# Changing an antibody Fv against citrate lyase acyl carrier protein

The target was the citrate lyase acyl carrier protein from Tissierellia, or possibly one domain of it. The binding site covered its N-terminal segment, several strands and one face of a helix.

Target sequence: MTITCGYERKSDCVVTVMLTDGDIDIEIYSKIEKLFGNQMRNAVKGGAEDLGVKGAKIIVNDFGALDFVIKARTKTALREAMSRRG

Starting Fv: VH: QVQLVQSGAEVKKPGASVKVSCKASGYKKKIHQDHWVRQAPGQGLEWMGYIILNVPVKEYNQKFKDRVTMTRDTSTSTVYMELSSLRSEDTAVYYCARQSLVIQNEFYWGQGTLVTVSS VL: DVVMTQSPLSLPVTLGQPASISCRSSQSLLTDPGQNWLHWFQQRPGQSPRRLIYKASERASGVPDRFSGSGSGTDFTLKISRVEAEDVGVYYCSQSFVTPLTFGGGTKVEIK

Folding the sequences together gives this model.
């Protein structure tokens, strides 16, 4: 089961999540990953931590999103995935 | 220009198995979700399941759970669908369909593989 | 399973005229962020399907702007603003909200 949140447009991102039994595995696609990739990963991790999610594959395709947008999209996608799991 | 290329048509007897392959040409390495969908002659589309190439996640339609196996070979970017205990009602065109998990608007269908099950 | 009901089953059209296809789902396909997990596929005679519209209203890459999708929740519409000869084929709606993924029964578009 894959859940996607966000739009492929300026200042946004698309976050795709899959709940798994492993750890949080993050994959970032962004033109600015070399400079800001750790900040983006921290936003994703923060979203997972806020929801208590222990295992997921999380893919971010960034179109210039600020960190709080990435976190918000991550949480929205994870909430939906958790809702459908049960 | 991405194209999904499937293995050729097959004729099988009831009780046999068939394994259909699906491989991208023009592929750039991206994480993706590969669906298998079949279409019996003159009928609509029926979803069989999906596999994800680089993540241990797959789901089967309950209808096929005991007879279908989907596998992957990451070194060749090839996915396989195997259907066992074939019956005449399994006669159909079998499609692979690929959704990019990075770029939402990238979705591709294979050319289809006719599997004919006859006694 | 989510049942997808299309109407009409057969749609004879005149070249250059608009066409409209309806799709209804047995449950809402709308998520909290306002996205509808409803997609439209076209299958021309003798060909594989191809995706026209994803998430109810987003045109897939390479799809002409005469195709548009609308609707939310349980009721969805695919429109062709001016039908061309190449638009002949069977159109399917599909939901990816829950597994098993399900398709409508199809709408056959033919030129009068």
């Amino acid at each position: 089961m894959t859940i996607t949140c966000g739009y492929e447009r300026k200042s946004d991102c698309v976050v795709t999540v899959m709940l798994t039994d492993g750890d949080i595995d993050i994959e970032i696609y962004s033109k600015i990953e070399k400079l800001f990739g750790n900040q983006m990963r921290n936003a994703v991790k923060g979203g997972a931590e806020d929801l208590g999610v222990k295992g997921a594959k999380i893919i971010v395709n960034d179109f210039g999103a600020l960190d709080f947008v990435i976190k918000a999209r991550t949480k929205t996608a994870l909430r939906e995935a958790m809702s459908r799991r049960g | 220009q991405v194209q999904l290329v499937q293995s050729g048509a097959e004729v099988k007897k009831p009780g046999a198995s068939v394994k259909v392959s699906c491989k991208a040409s023009g592929y750039k390495k991206k994480i993706h979700q590969d669906h298998w969908v079949r279409q019996a002659p003159g009928q609509g589309l029926e979803w069989m399941g999906y596999i994800i190439l680089n993540v241990p996640v797959k789901e089967y339609n309950q209808k096929f759970k005991d007879r279908v196996t989907m596998t992957r070979d990451t070194s060749t970017s090839t996915v396989y669908m195997e259907l066992s205990s074939l019956r005449s009602e399994d006669t159909a065109v079998y499609y692979c369909a690929r959704q990019s998990l990075v770029i939402q608007n990238e979705f591709y269908w294979g050319q289809g593989t006719l599997v004919t099950v006859s006694s | 399973d989510v049942v997808m009901t299309q109407s009409p089953l057969s749609l004879p059209v005149t070249l250059g005229q608009p066409a409209s296809i309806s799709c209804r789902s047995s449950q809402s396909l709308l998520t909290d962020p306002g996205q509808n997990w409803l997609h439209w596929f076209q299958q021309r005679p003798g060909q594989s399907p191809r995706r026209l519209i994803y998430k109810a209203s987003e045109r897939a890459s390479g799809v002409p702007d005469r195709f548009s999708g609308s609707g939310s929740g349980t009721d969805f519409t695919l429109k062709i603003s001016r039908v061309e000869a190449e638009d002949v084929g069977v159109y399917y709606c599909s939901q990816s909200f829950v597994t098993p993924l399900t398709f409508g029964g199809g709408t056959k578009v033919e030129i009068k």

Every structure and effect described here was predicted, and none came from a binding experiment. Numbering runs sequentially along each chain and follows no antibody scheme.

## Heavy-chain N105Y

Predicted affinity hardly moved with heavy-chain N105Y, so the starting Fv remained the running best. Asparagine at this CDR-H3 position only grazed target Glu8, and the larger tyrosine did no more.

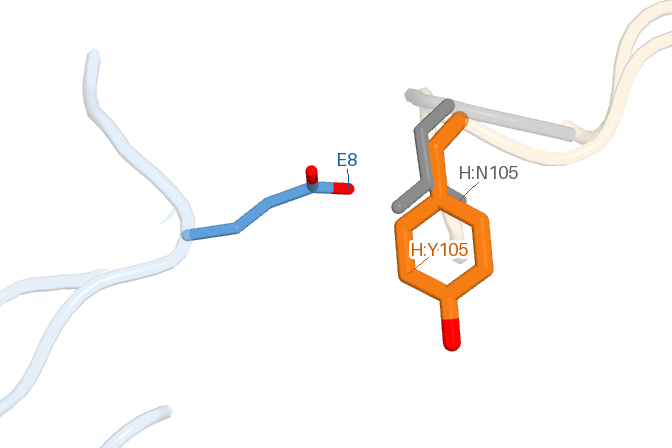
Heavy-chain N105Y beside target Glu8, with the old side chain gray, the new one orange and the target blue. Each close-up shows one of several predicted models, with close polar atoms joined by dashes; the text counts only contacts that most of the models share.

## Heavy-chain N105F, light-chain P33Y

Heavy-chain N105F with light-chain P33Y gave a better predicted binder, which became the running best. Heavy-chain Phe105 rested against target Glu8. In CDR-L1, Tyr33 kept proline's contacts with target Cys5 and Thr76, reached Glu80 and hydrogen-bonded to the Thr4 backbone. Both rings plausibly covered more surface, though neither was tested alone.

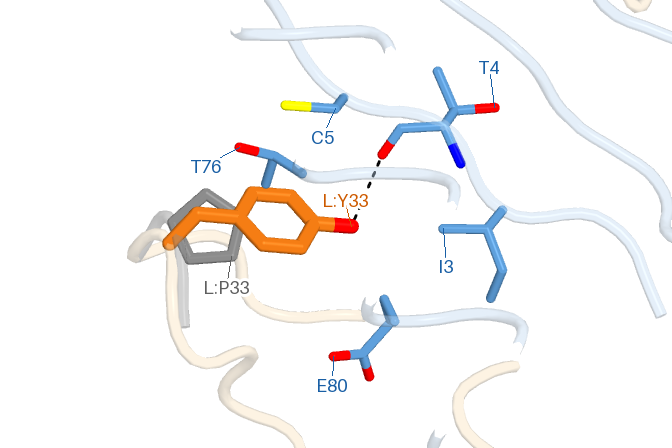
Light-chain P33Y with target Thr4, Cys5, Thr76 and Glu80.

## Heavy-chain I31W/I103M, light-chain G34L

Predicted affinity rose with heavy-chain I31W/I103M and light-chain G34L, and all three were carried forward. In CDR-H1, Ile31 had touched target Lys57 and Ile59. Tryptophan also covered Glu27 and Tyr29, hydrogen-bonding to the latter. Heavy-chain Met103 stayed peripheral, and light-chain Leu34 made no lasting contact. A broad indole lying across the strands was the likeliest explanation, although it was not isolated.

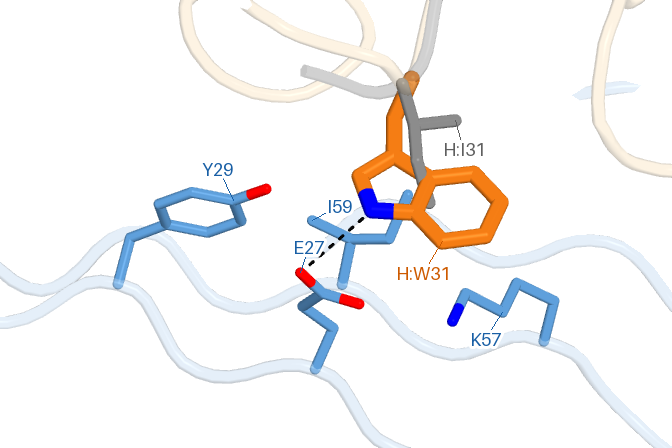
Heavy-chain I31W with target Glu27, Tyr29, Lys57 and Ile59.

## Heavy-chain Y50Q, light-chain Y33K/S96G

The mutant combining heavy-chain Y50Q and light-chain Y33K/S96G was predicted to bind far worse than the running best. Heavy-chain Tyr50 had hydrogen-bonded to the target Met1 backbone, light-chain Tyr33 had covered target Cys5, Thr76 and Glu80, and light-chain Ser96 had brushed target Arg84. No reliable binding arrangement emerged, so the new side chains could not be judged individually.

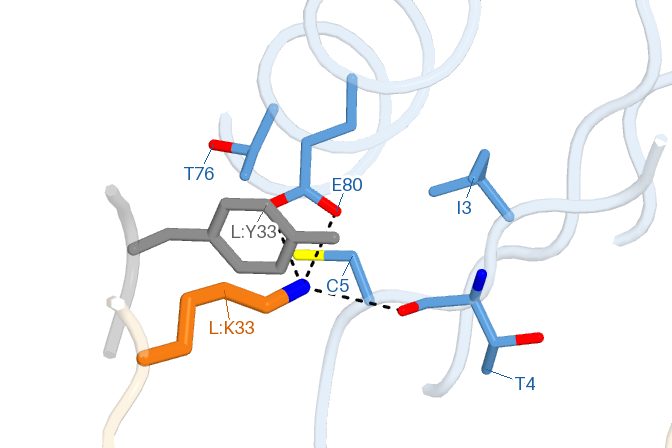
Light-chain Y33K with target Cys5, Thr76 and Glu80.

## Light-chain Y33H/Y54H

Light-chain Y33H/Y54H had a negative predicted effect. His33 still met target Cys5 and Thr76 and hydrogen-bonded to Glu80. In CDR-L2, however, His54 lost tyrosine's hydrogen bond to target Glu8, perhaps for lack of reach. Heavy-chain Gln104 and Phe105 also lost contacts with that glutamate.

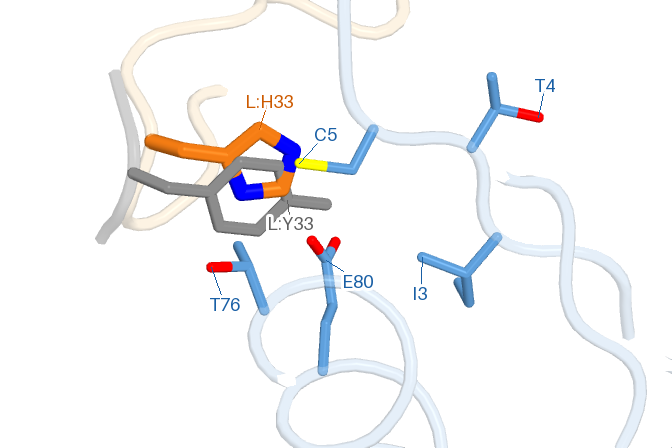
Light-chain Y33H with target Cys5, Thr76 and Glu80.

## Heavy-chain W31I, light-chain Y33Q

Heavy-chain W31I plus light-chain Y33Q made a poorer predicted binder. The restored isoleucine touched only target Ile59, giving up Glu27, Tyr29 and Lys57, while the glutamine kept target Cys5 and Thr76 but lost Glu80. This fitted the idea that large rings helped at one or both positions.

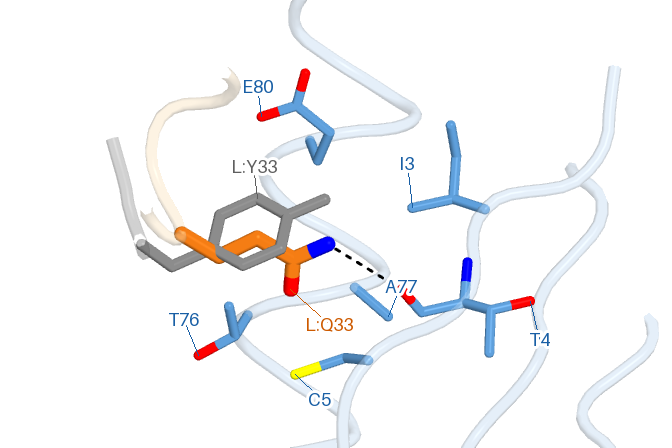
Light-chain Y33Q with target Cys5, Thr76, Ala77 and Glu80.

## Heavy-chain Y50K, light-chain F97P

Predicted affinity fell with heavy-chain Y50K and light-chain F97P. The CDR-H2 lysine lost the bond to the target Met1 backbone and merely skimmed Thr2. In CDR-L3, proline still leaned on target Arg84, but the backbone hydrogen bond disappeared. Proline lacks an amide hydrogen and restricts loop shape, and either property could have contributed.

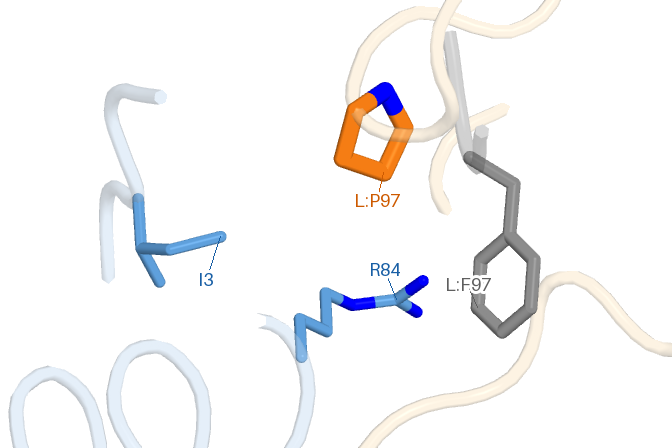
Light-chain F97P with target Ile3 and Arg84.

## Heavy-chain K30Y, light-chain T31Y

Heavy-chain K30Y and light-chain T31Y were together predicted to destabilize the complex severely. Both positions had been marginal, and both gained contacts: heavy-chain Tyr30 with target Tyr29, and light-chain Tyr31 with target Thr76 and Glu80. Meanwhile, heavy-chain Trp31 lost its hold on target Tyr29. The added bulk may have displaced better interactions.

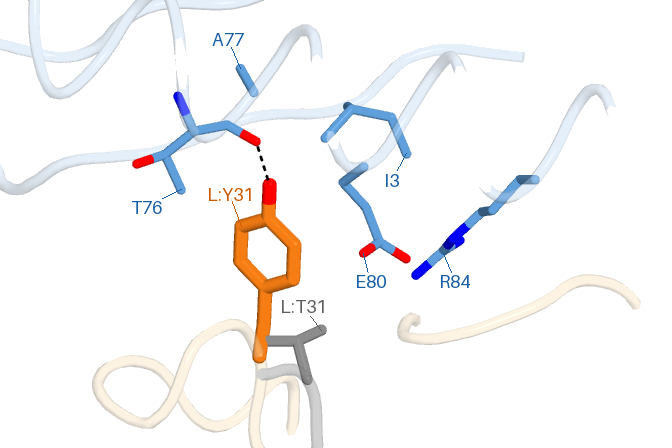
Light-chain T31Y with target Thr76, Glu80 and Arg84.

## Heavy-chain V55I/L101A

Heavy-chain V55I/L101A was predicted to bind about as well as the running best and was not kept. In CDR-H2, Ile55 added target Lys57 to valine's contact with Met18. In CDR-H3, Ala101 lost target Thr2 and Met18 but retained Thr16, including the backbone hydrogen bond. Heavy-chain Gln33 picked up target Thr2, so gains and losses may have cancelled.

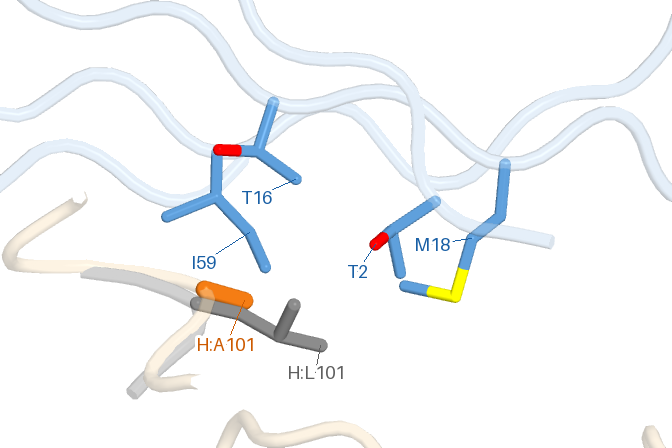
Heavy-chain L101A with target Thr2, Thr16, Met18 and Ile59.

## Heavy-chain Y50W/V102T/Q104S

The predicted effect of heavy-chain Y50W/V102T/Q104S was strongly negative, and the Fv could not be placed with confidence. In CDR-H3, Val102 had lain against target Tyr29 and Asn61, while Gln104 had contacted Thr4, Glu8 and Val14 and bonded to the Gly6 backbone. Making the valine polar, shortening the glutamine or removing the tyrosine that held target Met1 could each have been responsible.

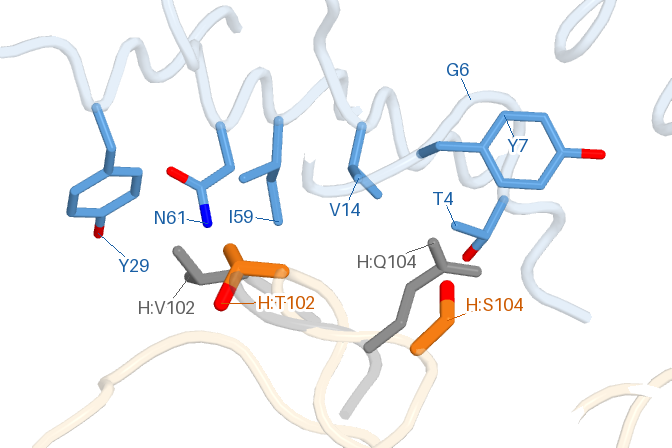
Heavy-chain V102T/Q104S with target Thr4, Gly6, Val14, Tyr29 and Asn61.

## Light-chain L101R

Light-chain L101R had an essentially neutral predicted effect and was not carried forward. Neither leucine nor arginine at this CDR-L3 position engaged the target consistently, which probably explained why a new charge was tolerated.

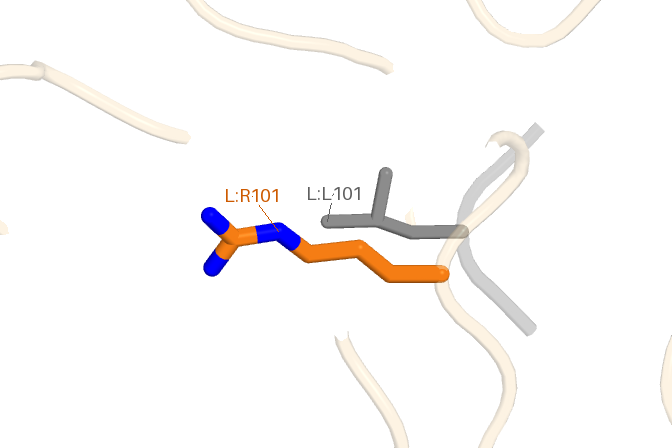
Light-chain L101R, with no target residue near enough to draw.

## Light-chain F97N

With light-chain F97N, predicted affinity stayed about level, and the running best stood. Asparagine preserved the backbone hydrogen bond to target Arg84 and replaced the ring's packing with a side-chain hydrogen bond. An aromatic residue therefore seemed optional here.

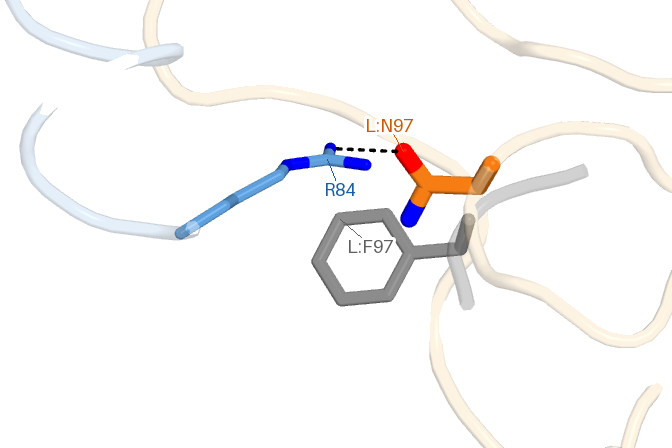
Light-chain F97N with target Arg84.

## Light-chain T31S

Light-chain T31S was a far better predicted binder and became the running best. Threonine had only brushed target Glu80 and Arg84, whereas serine sat against Glu80 and hydrogen-bonded to it. Nearby, light-chain Gln35 also bonded to target Glu80, and light-chain Tyr33 traded target Cys5 for Arg79. Removing a methyl group while keeping the hydroxyl may have let CDR-L1 settle against the helix.

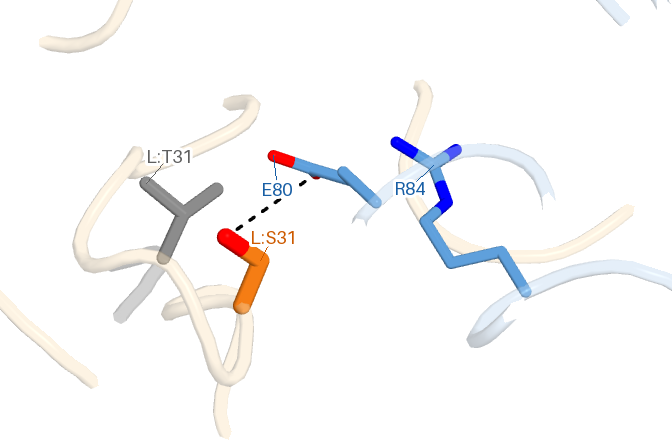
Light-chain T31S with target Glu80 and Arg84.

## Heavy-chain I52H/F105D, light-chain E58Q

Predicted affinity fell sharply with heavy-chain I52H/F105D and light-chain E58Q. The CDR-H2 histidine retained isoleucine's contact with target Met18. Aspartate, however, put a negative charge beside target Glu8, where phenylalanine had packed. The CDR-L2 glutamine lost both a salt bridge to target Arg9 and contact with Tyr7. Poor charge matching along this target loop was a reasonable explanation.

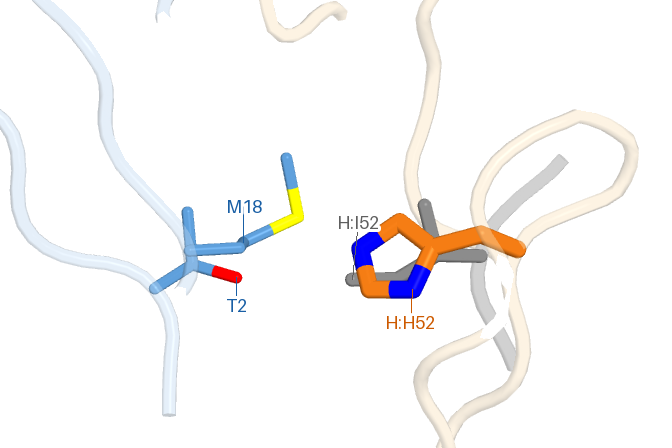
Heavy-chain I52H with target Thr2 and Met18.

## Heavy-chain V55L, light-chain K55G/F97E

Heavy-chain V55L with light-chain K55G/F97E produced a much poorer predicted binder. Leucine touched target Met18 and Lys57, as valine had, but glycine removed lysine's hydrogen bond to the target Thr4 backbone. Light-chain Glu97 formed a salt bridge with target Arg84 while also approaching Glu80, which lost its bond to light-chain Ser31. Repulsion and lost hydrogen bonds may have outweighed the new ion pair.

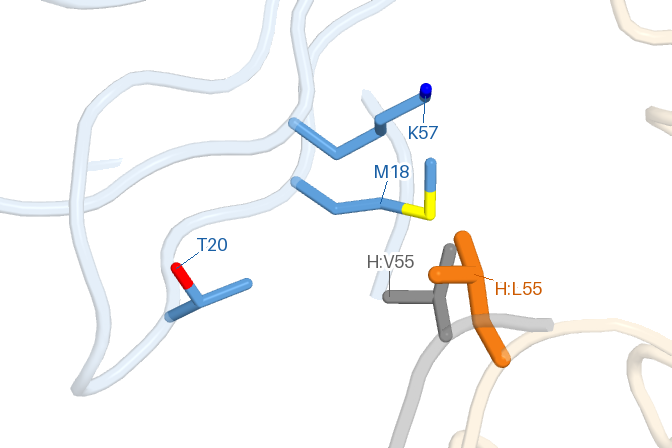
Heavy-chain V55L with target Met18, Thr20 and Lys57.

## Light-chain D32S/Y33I

The light-chain D32S/Y33I mutant was predicted to bind worse. Asp32 had only grazed target Ser83, and its replacement hydrogen-bonded to Glu80. Ile33 contacted target Thr76 and Glu80 but missed Arg79. Light-chain Ser31, Gln35 and Trp37 all lost their hydrogen bonds to target Glu80, suggesting that the new bonding did not make up for the old network.

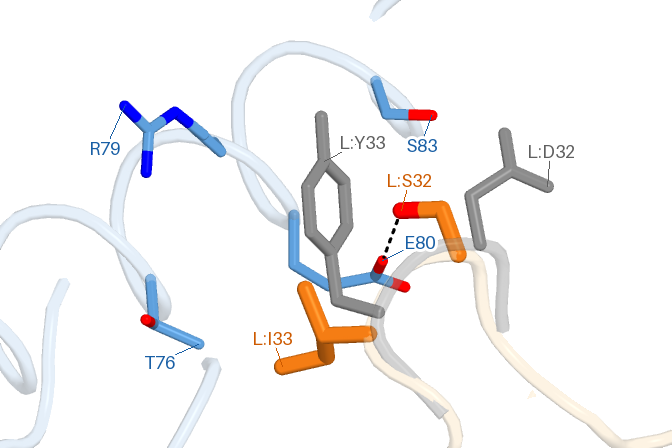
Light-chain D32S/Y33I with target Thr76, Arg79, Glu80 and Ser83.

## Heavy-chain Q33N, light-chain Q35Y/F97W

Heavy-chain Q33N with light-chain Q35Y/F97W was predicted to destabilize the complex greatly. The shorter asparagine still bonded to target Thr2 but no longer packed against it, and tryptophan kept phenylalanine's contacts with target Arg84. Light-chain Tyr35 exchanged hydrogen bonds to target Thr4 and Glu80 for contacts with Cys5, Gly6, Tyr7 and Arg73. Glutamine may have fitted better between strand and helix, though the contacts did not clearly explain so large a drop.

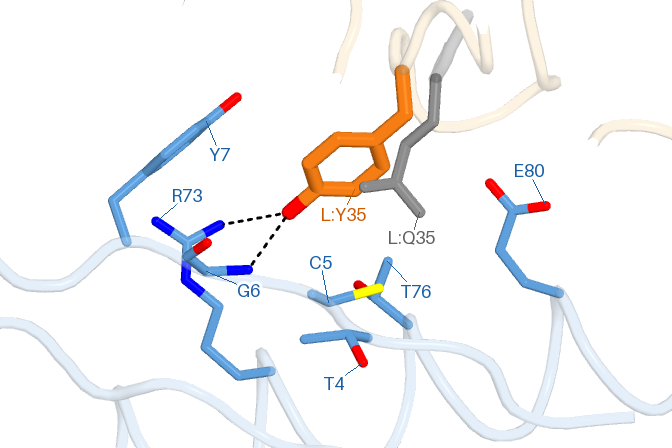
Light-chain Q35Y with target Thr4, Cys5, Gly6, Tyr7, Arg73 and Glu80.

## Light-chain Y33H/S96T

For light-chain Y33H/S96T, the predicted effect was negative. His33 kept target Arg79 and Glu80 and added Thr76, while Thr96 in CDR-L3 preserved the backbone hydrogen bond to target Arg84. Light-chain Ser31 stopped packing against target Glu80, but the contacts otherwise offered little explanation.

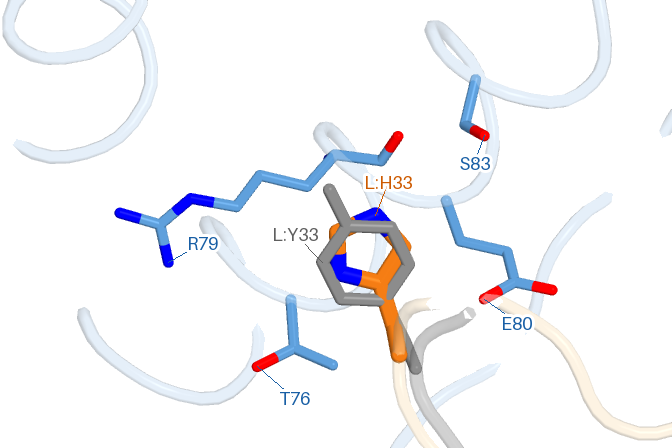
Light-chain Y33H with target Thr76, Arg79, Glu80 and Ser83.

## Heavy-chain I31W/I103M/N105F, light-chain T31S/P33Y/G34L

The overall best design carried heavy-chain I31W/I103M/N105F and light-chain T31S/P33Y/G34L. It was predicted to bind far better than the starting Fv, with a confidently modelled interface.

Final Fv: VH: QVQLVQSGAEVKKPGASVKVSCKASGYKKKWHQDHWVRQAPGQGLEWMGYIILNVPVKEYNQKFKDRVTMTRDTSTSTVYMELSSLRSEDTAVYYCARQSLVMQFEFYWGQGTLVTVSS VL: DVVMTQSPLSLPVTLGQPASISCRSSQSLLSDYLQNWLHWFQQRPGQSPRRLIYKASERASGVPDRFSGSGSGTDFTLKISRVEAEDVGVYYCSQSFVTPLTFGGGTKVEIK

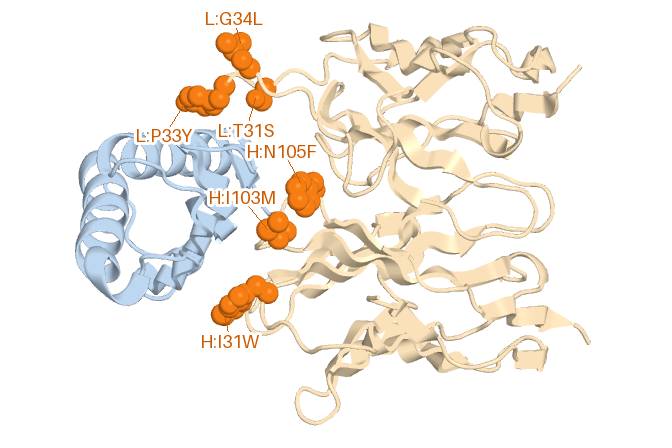
The whole final complex, with the target pale blue, the binder pale orange and side chains that differ from the start as orange spheres.

On the target helix, the predictions favored compact hydrogen-bonding support for Glu80. Light-chain Ser31, the only change shown to help on its own, shared that job with light-chain Gln35 and Trp37. Tyrosine appeared best at light-chain position 33, although every substitution there came with other changes. Light-chain positions 96 and 97 held target Arg84 through their backbones, and position 97 accepted phenylalanine or asparagine.

Across the strands, the predictions favored a large aromatic at heavy-chain position 31, with nonpolar heavy-chain residues at 52, 55 and 101 around target Met18 and at 102 and 103 against target Tyr29, Asn61 and Phe63. Along the target's N-terminal segment, they favored keeping the hydrogen bonds of heavy-chain Gln33, Tyr50 and Gln104 and light-chain Lys55, an uncharged residue at heavy-chain position 105, and light-chain Glu58 opposite target Arg9.

The predictions argued against acids near target Glu8 or Glu80, a bulky ring at light-chain position 31 or 35, and proline at light-chain position 97, though each warning came from combined changes. Overall, they favored keeping the network around target Glu80 intact over adding contacts at its expense.